User: The target is a chemoreceptor zinc-binding domain-containing protein from Thiomonas: MDLQDVIEDHQQWSARLRRCGLGDLGERLDAETACHPNRCALGQWLNRHRPLAAVHAQDLDRLLQEHADFHAKAAVVVALIQAGAAESALQSVQHGDFAQISQRLLRHLTALRDALAGSNSSD

The starting nanobody is: QVQLVESVGGLVQPGDSLRLSCAASGPLSSNFTMAWFRQVPGKEREFVSHIDSSGNTHYADSVEGRFTISRDSAKRTVYLQMNTLAPEDTAAYYCAALGARKVGGNAGVVLASWGQGTLVTVSS

Structure prediction before any mutation:
Amino acid sequence: MDLQDVIEDHQQWSARLRRCGLGDLGERLDAETACHPNRCALGQWLNRHRPLAAVHAQDLDRLLQEHADFHAKAAVVVALIQAGAAESALQSVQHGDFAQISQRLLRHLTALRDALAGSNSSD
Amino acid sequence: QVQLVESVGGLVQPGDSLRLSCAASGPLSSNFTMAWFRQVPGKEREFVSHIDSSGNTHYADSVEGRFTISRDSAKRTVYLQMNTLAPEDTAAYYCAALGARKVGGNAGVVLASWGQGTLVTVSS
């Protein structure tokens, strides 16, 4: 799974949580993936690519931290939905701390993708 | 082992104010959301308010403008200031810490930790 596939998976994850907060009963949340960064495609990608540290060490360290924070905040969204507070969960997904980390993580993933593509072209 | 201890509630008159507190102990992640729920006997527990790890707040429509949630980050305490109390606010109030916490070192995951509840009674 390449980095672009991982970025798309992350975007679909955020959209699924938003739909669940809107009461879309057709959506299912995987609580195991929400609570365990190592079971997510991005977490697996980051762990496989730790040897990139020589060139992108600060970027990868930041992404690891932001990815763990993303999952911690996704778990809160799931907890709110399970407690019957779906409107509160939607607020978090649209304007709260989940929205903020989701946007930050996406920006930094995109920047890494572009850096890797530019580096590849220069070779 | 997150443990939550609510302050003593009370018996008050309509229009009065009351402040609840909830002290959290144990391994509480900086990413946890703190929340208040309430339950009238015979009814489902309902959401009252939350404050997330970034300080964003949200309130149920029935309490917005009258209740204020706040958090003392230095002491891991959450507060609920309840103003303009009415008889329909009579309930057991529960503090909750929401977020993933591992149980032991394996597959068990706890998404919510709850206090024991404290009774608030507003005279009719």

How does it sit on the target?

Expert: It lies against a mostly helical surface. With each chain numbered sequentially, the binder's CDR1 touches target Ala72 and Val76, while CDR3 covers Cys35, Val78, Ala79 and Leu80. Framework aromatics rest on target Ala83, Ala85 and Ser88, and CDR2 meets a polar patch of Ser88, Gln91 and Asp97. All structures and binding outcomes here are computed predictions, not assay measurements.

User: What do the binder mutations D52Y and L98I do?

Expert: This candidate underperforms the start in silico. Tyr52 removes a negative charge beside target Asp97 and hydrogen-bonds to Ser88, while Ile98 trades target Ala79 for Val76. The pose shifts, and binder Ala100 leaves target Cys35. Either mutation could be responsible, and the start remains the template.

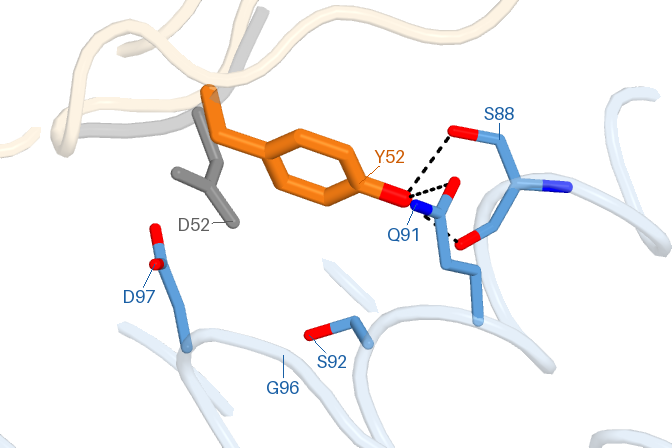
D52Y near target Ser88, Gln91 and Asp97, with the old side chain gray, the new one orange and target residues blue. Throughout, dashed lines are the polar contacts of just the one model drawn; the text counts only contacts that most of the models share.

User: How about D52E with H58Y?

Expert: Predicted affinity is higher, and this becomes the template. Glu52 still sits near the like charge of target Asp97, but the longer side chain adds a hydrogen bond to Ser92. Tyr58 keeps target Gln91 and leaves Ser88. Binder Asn31 and Ser54 gain hydrogen bonds to target Lys73 and Asp97, respectively, so a richer polar network may explain the gain.

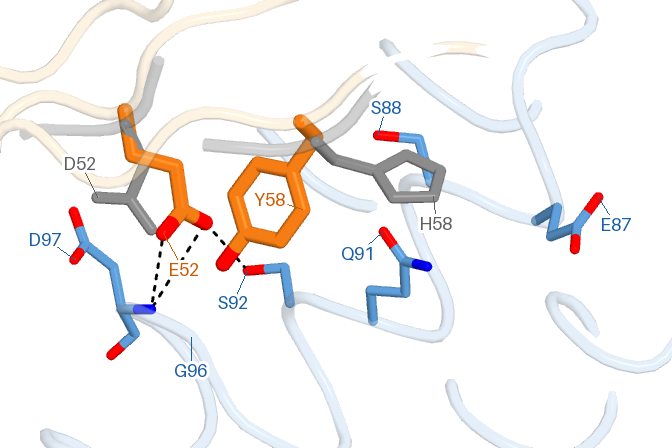
D52E and H58Y beside target Gln91, Ser92 and Asp97.

User: And Y58L, G99N and V109T?

Expert: Together they lower predicted affinity. Leu58 touches target Ser88 and Gln91, and Asn99 bonds to the target's Ala72 backbone. However, the more polar Thr109 loses valine's contact with target Cys35, which binder Ala100 also leaves, and binder His50 loses its bond to target Ser88. Those losses probably outweigh the additions.

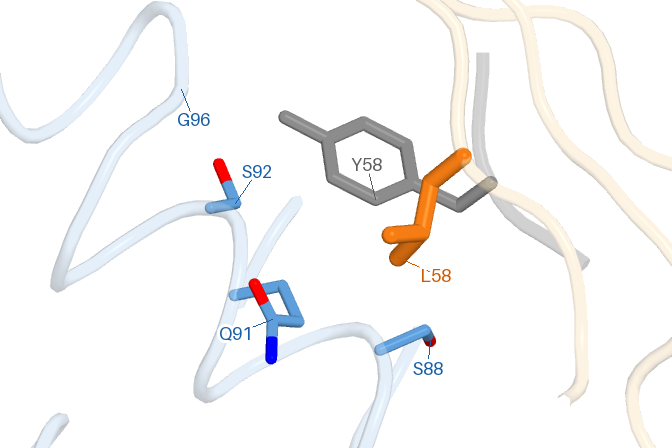
Y58L beside target Ser88 and Gln91.

User: What happens with N31D, E52N and Y58F?

Expert: The candidate underperforms in silico. Asp31 gives up the hydrogen bond to target Lys73 and sits near Asp69, a likely repulsion. Asn52 bonds to target Asp97 but no longer to Ser92, and binder Ser53 loses its bonds to that aspartate. Phe58 spreads onto target Glu87 and Ser88, apparently without compensating.

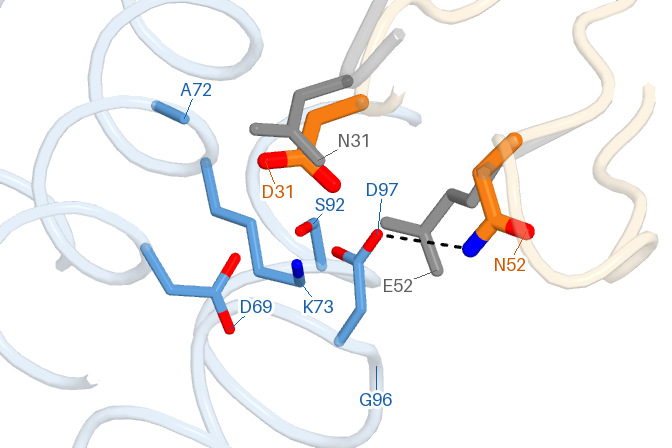
N31D and E52N with target Asp69, Lys73, Ser92 and Asp97.

User: What about S54G, N56I and G99P?

Expert: Predicted affinity is lower. Gly54 keeps a backbone bond to target Asp97 but lacks serine's hydroxyl bond. Ile56 gains contact with target Gly96, and Pro99 with target Ala75 and Val76, yet binder Ala100 comes off target Cys35. Proline may restrict the loop's shape.

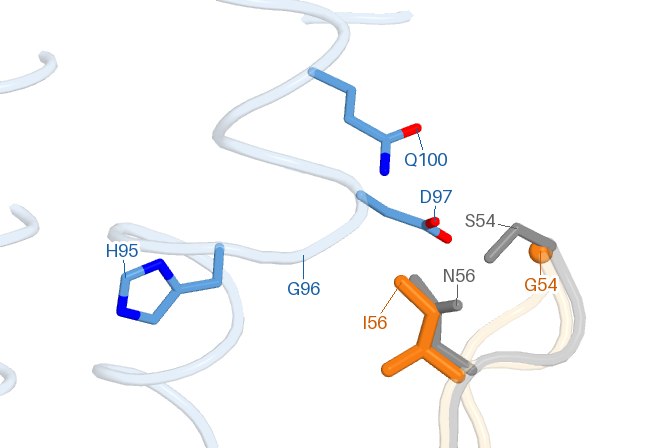
N56I and S54G near target Gly96 and Asp97.

User: How do S53W and N106T fare?

Expert: Predicted affinity is essentially unchanged, so the template stays. Trp53 loses serine's side-chain bonds to target Lys73 and Asp97 but keeps the backbone bond to Asp97, suggesting that the hydroxyl is dispensable. Binder position 106 makes no lasting contact either way.

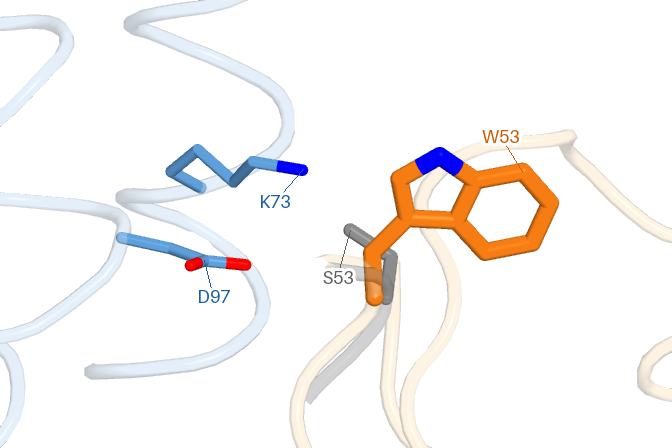
S53W beside target Lys73 and Asp97.

User: And S54Y with G99K?

Expert: This pair underperforms in silico. Tyr54 reaches new hydrogen-bond partners, target Asp69 and Arg104, while Lys99 only grazes target Val76. The pose shifts, with binder Ala100 and Val109 leaving target Cys35 and binder Leu111 leaving target Ala79. The disturbed CDR3 packing may cost more than the new bonds supply.

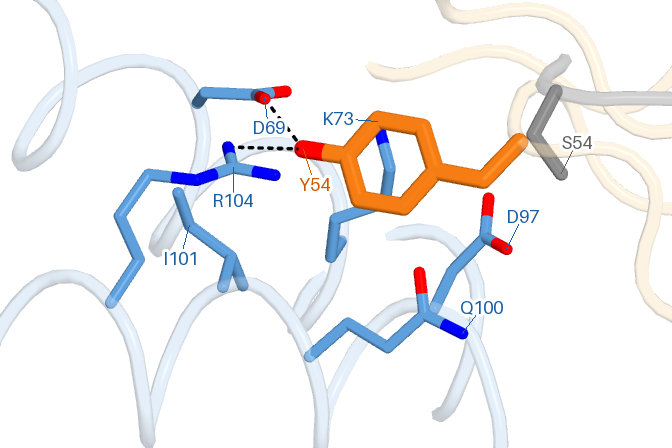
S54Y among target Asp69, Lys73, Asp97 and Arg104.

User: What comes of T33M, G99L and V109L?

Expert: Predicted affinity is far lower. Met33 keeps target Val76 and adds Leu80, but Leu99 finds no stable partner and Leu109 only brushes target Cys35. Binder Ala100 also loses that cysteine, and binder Leu111 loses target Ala79. The added bulk seems to unseat CDR3.

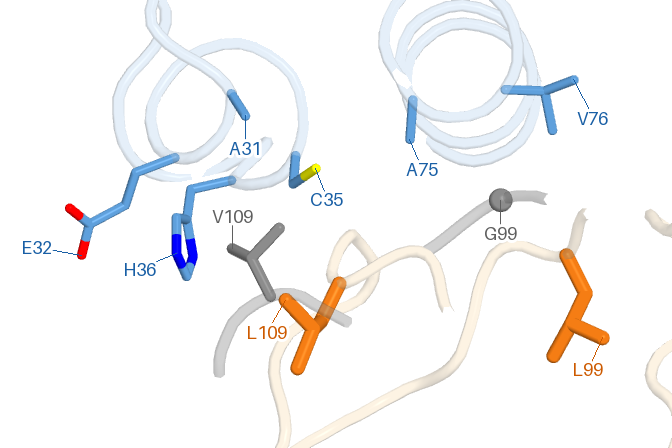
V109L and G99L near target Cys35, Ala75 and Val76.

User: What about N31H with V109L?

Expert: It performs on a par with the template in silico and is not kept. His31 swaps the bond to target Lys73 for contact with Asp69. Leu109 now lies against target Ala31 and Cys35, so that leucine alone is unlikely to explain the previous drop.

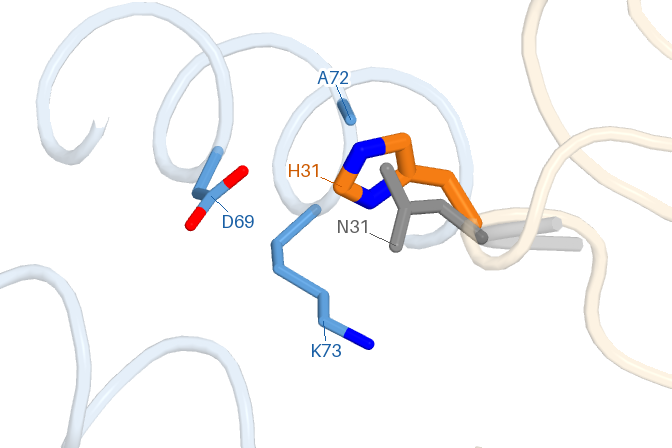
N31H beside target Asp69, Ala72 and Lys73.

User: And E52S with L98G?

Expert: The candidate underperforms by a wide margin in silico. Its placement is too uncertain for new contacts to explain why. In the template, Glu52 bonds to target Ser92 and Asp97, and Leu98 covers target Ala79 and Leu80. Shrinking both plausibly removes two supports at once.

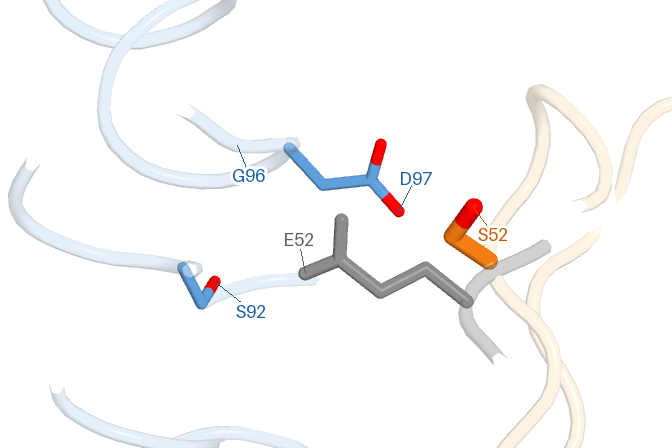
E52S with target Ser92, Gly96 and Asp97.

User: How do T33V, G108F and V110I do?

Expert: They outperform the template in silico and are carried forward. Binder positions 108 and 110 previously lack stable contacts. In a shifted pose, Phe108 lies against target Cys35, Pro37, His71 and Ala72, with a backbone-to-backbone hydrogen bond to Cys35. Ile110 covers target Cys35, Val78 and Ala79, and Val33 adds target Leu80. Burying this largely nonpolar surface probably helps, though no single mutation can take the credit.

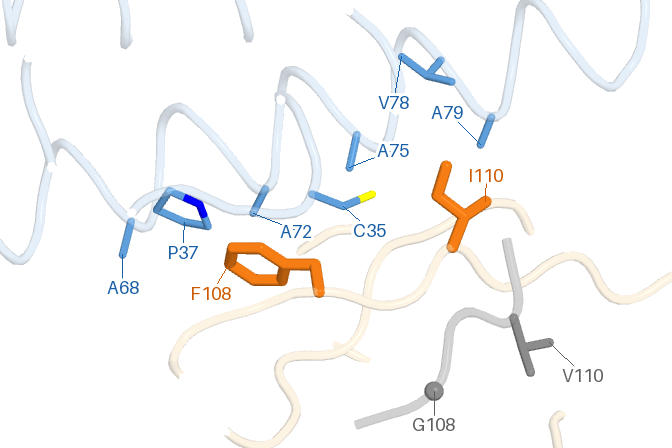
G108F and V110I near target Cys35, Pro37, Val78 and Ala79, with the old binder laid onto the new pose.

User: What do Y58F and L98V change?

Expert: Predicted affinity stays about level, and neither is kept. Phe58 holds target Gln91 but exchanges Ser88 and Ser92 for Gly96. The smaller Val98 touches target Ala79 instead of Leu80 and Ala83. Packing appears to be redistributed without net gain.

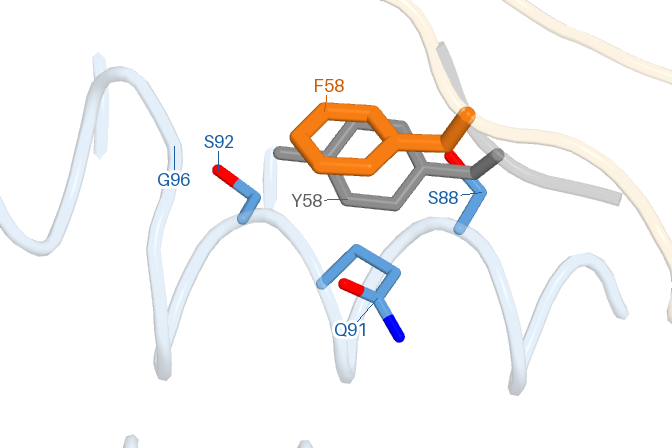
Y58F beside target Ser88, Gln91, Ser92 and Gly96.

User: And E52K with Y58K?

Expert: Predicted affinity is higher, making this the template. Lys52 replaces the like-charge pairing with a salt bridge to target Asp97. Lys58 leaves target Ser88 and Ser92 to lie along Glu87 and Gln91, while binder His50 and the Thr57 backbone gain bonds to target Gln91. Positive charge plausibly suits this acidic neighborhood, but the two effects cannot be separated.

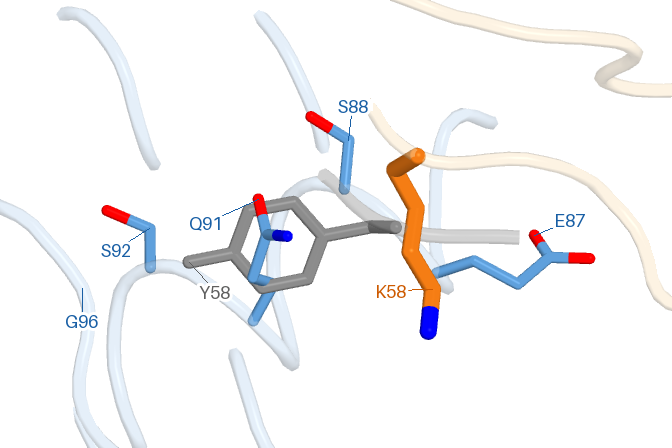
Y58K near target Glu87, Ser88 and Gln91.

User: How about N56Y and F108Y?

Expert: This candidate underperforms in silico. Tyr108 keeps phenylalanine's contacts, so they offer no explanation. Tyr56 settles against target Gln91, which asparagine only grazes, and binder His50 and Thr57 lose their bonds to it. The new ring may disrupt that network.

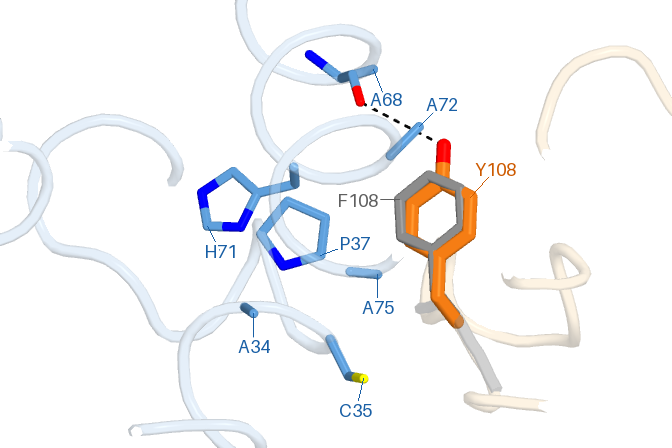
F108Y among target Cys35, Pro37, His71 and Ala72.

User: What happens with K52V and T57Q?

Expert: Predicted affinity is about the same, and the template stays. Val52 loses the salt bridge to target Asp97, and Gln57 loses the backbone bond to target Gln91. New packing by binder His50 and Ala100 may compensate, but the salt bridge appears not to be essential.

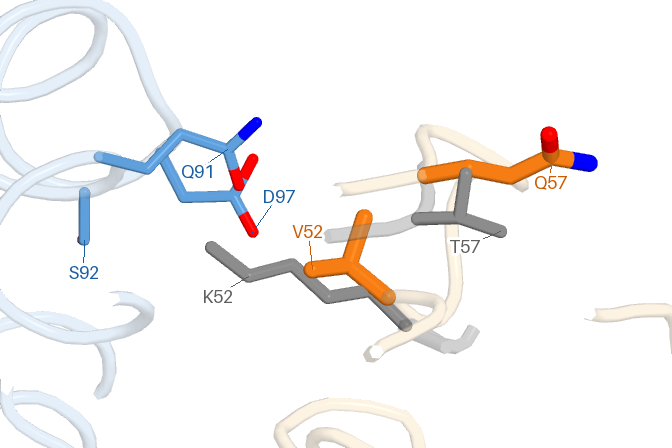
K52V and T57Q near target Gln91, Ser92 and Asp97.

User: Which design is best overall?

Expert: The one carrying T33V, D52K, H58K, G108F and V110I relative to the start, which it far outperforms in silico, with a confidently modelled interface: QVQLVESVGGLVQPGDSLRLSCAASGPLSSNFVMAWFRQVPGKEREFVSHIKSSGNTKYADSVEGRFTISRDSAKRTVYLQMNTLAPEDTAAYYCAALGARKVGGNAFVILASWGQGTLVTVSS

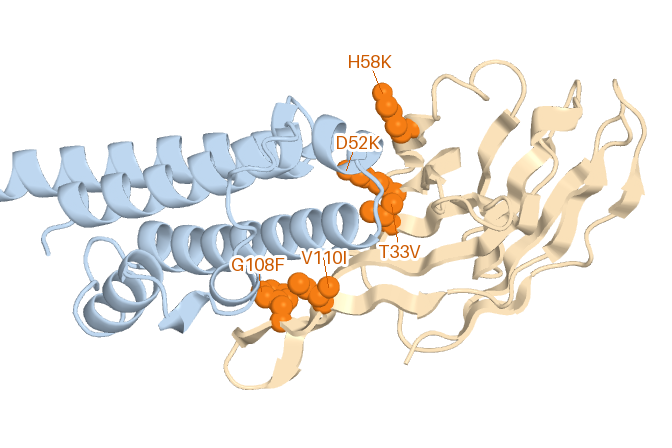
The final complex, with the target pale blue, the binder pale orange and side chains that differ from the start as orange spheres.

User: What does this target want from a binder?

Expert: The predictions favor hydrophobic cover from CDR3: an aromatic ring at 108 over target Cys35 and Pro37, and aliphatic side chains at 110 and 98 along target Ala75 to Ala83. Binder Val33, Phe37, Phe47 and Trp114 extend that cover across target Leu80, Ala83 and Ala85.

In CDR2, they favor hydrogen bonds from His50 to target Ser88 and Gln91, and lysines at 52 and 58 near target Asp97 and Glu87, although valine at 52 is tolerated alongside T57Q.

They disfavor replacing binder Gly99, placing an acid at 31, adding bulk at 56, or shrinking 52 and 98 together. Each caution is an inference, because every candidate changes more than one residue.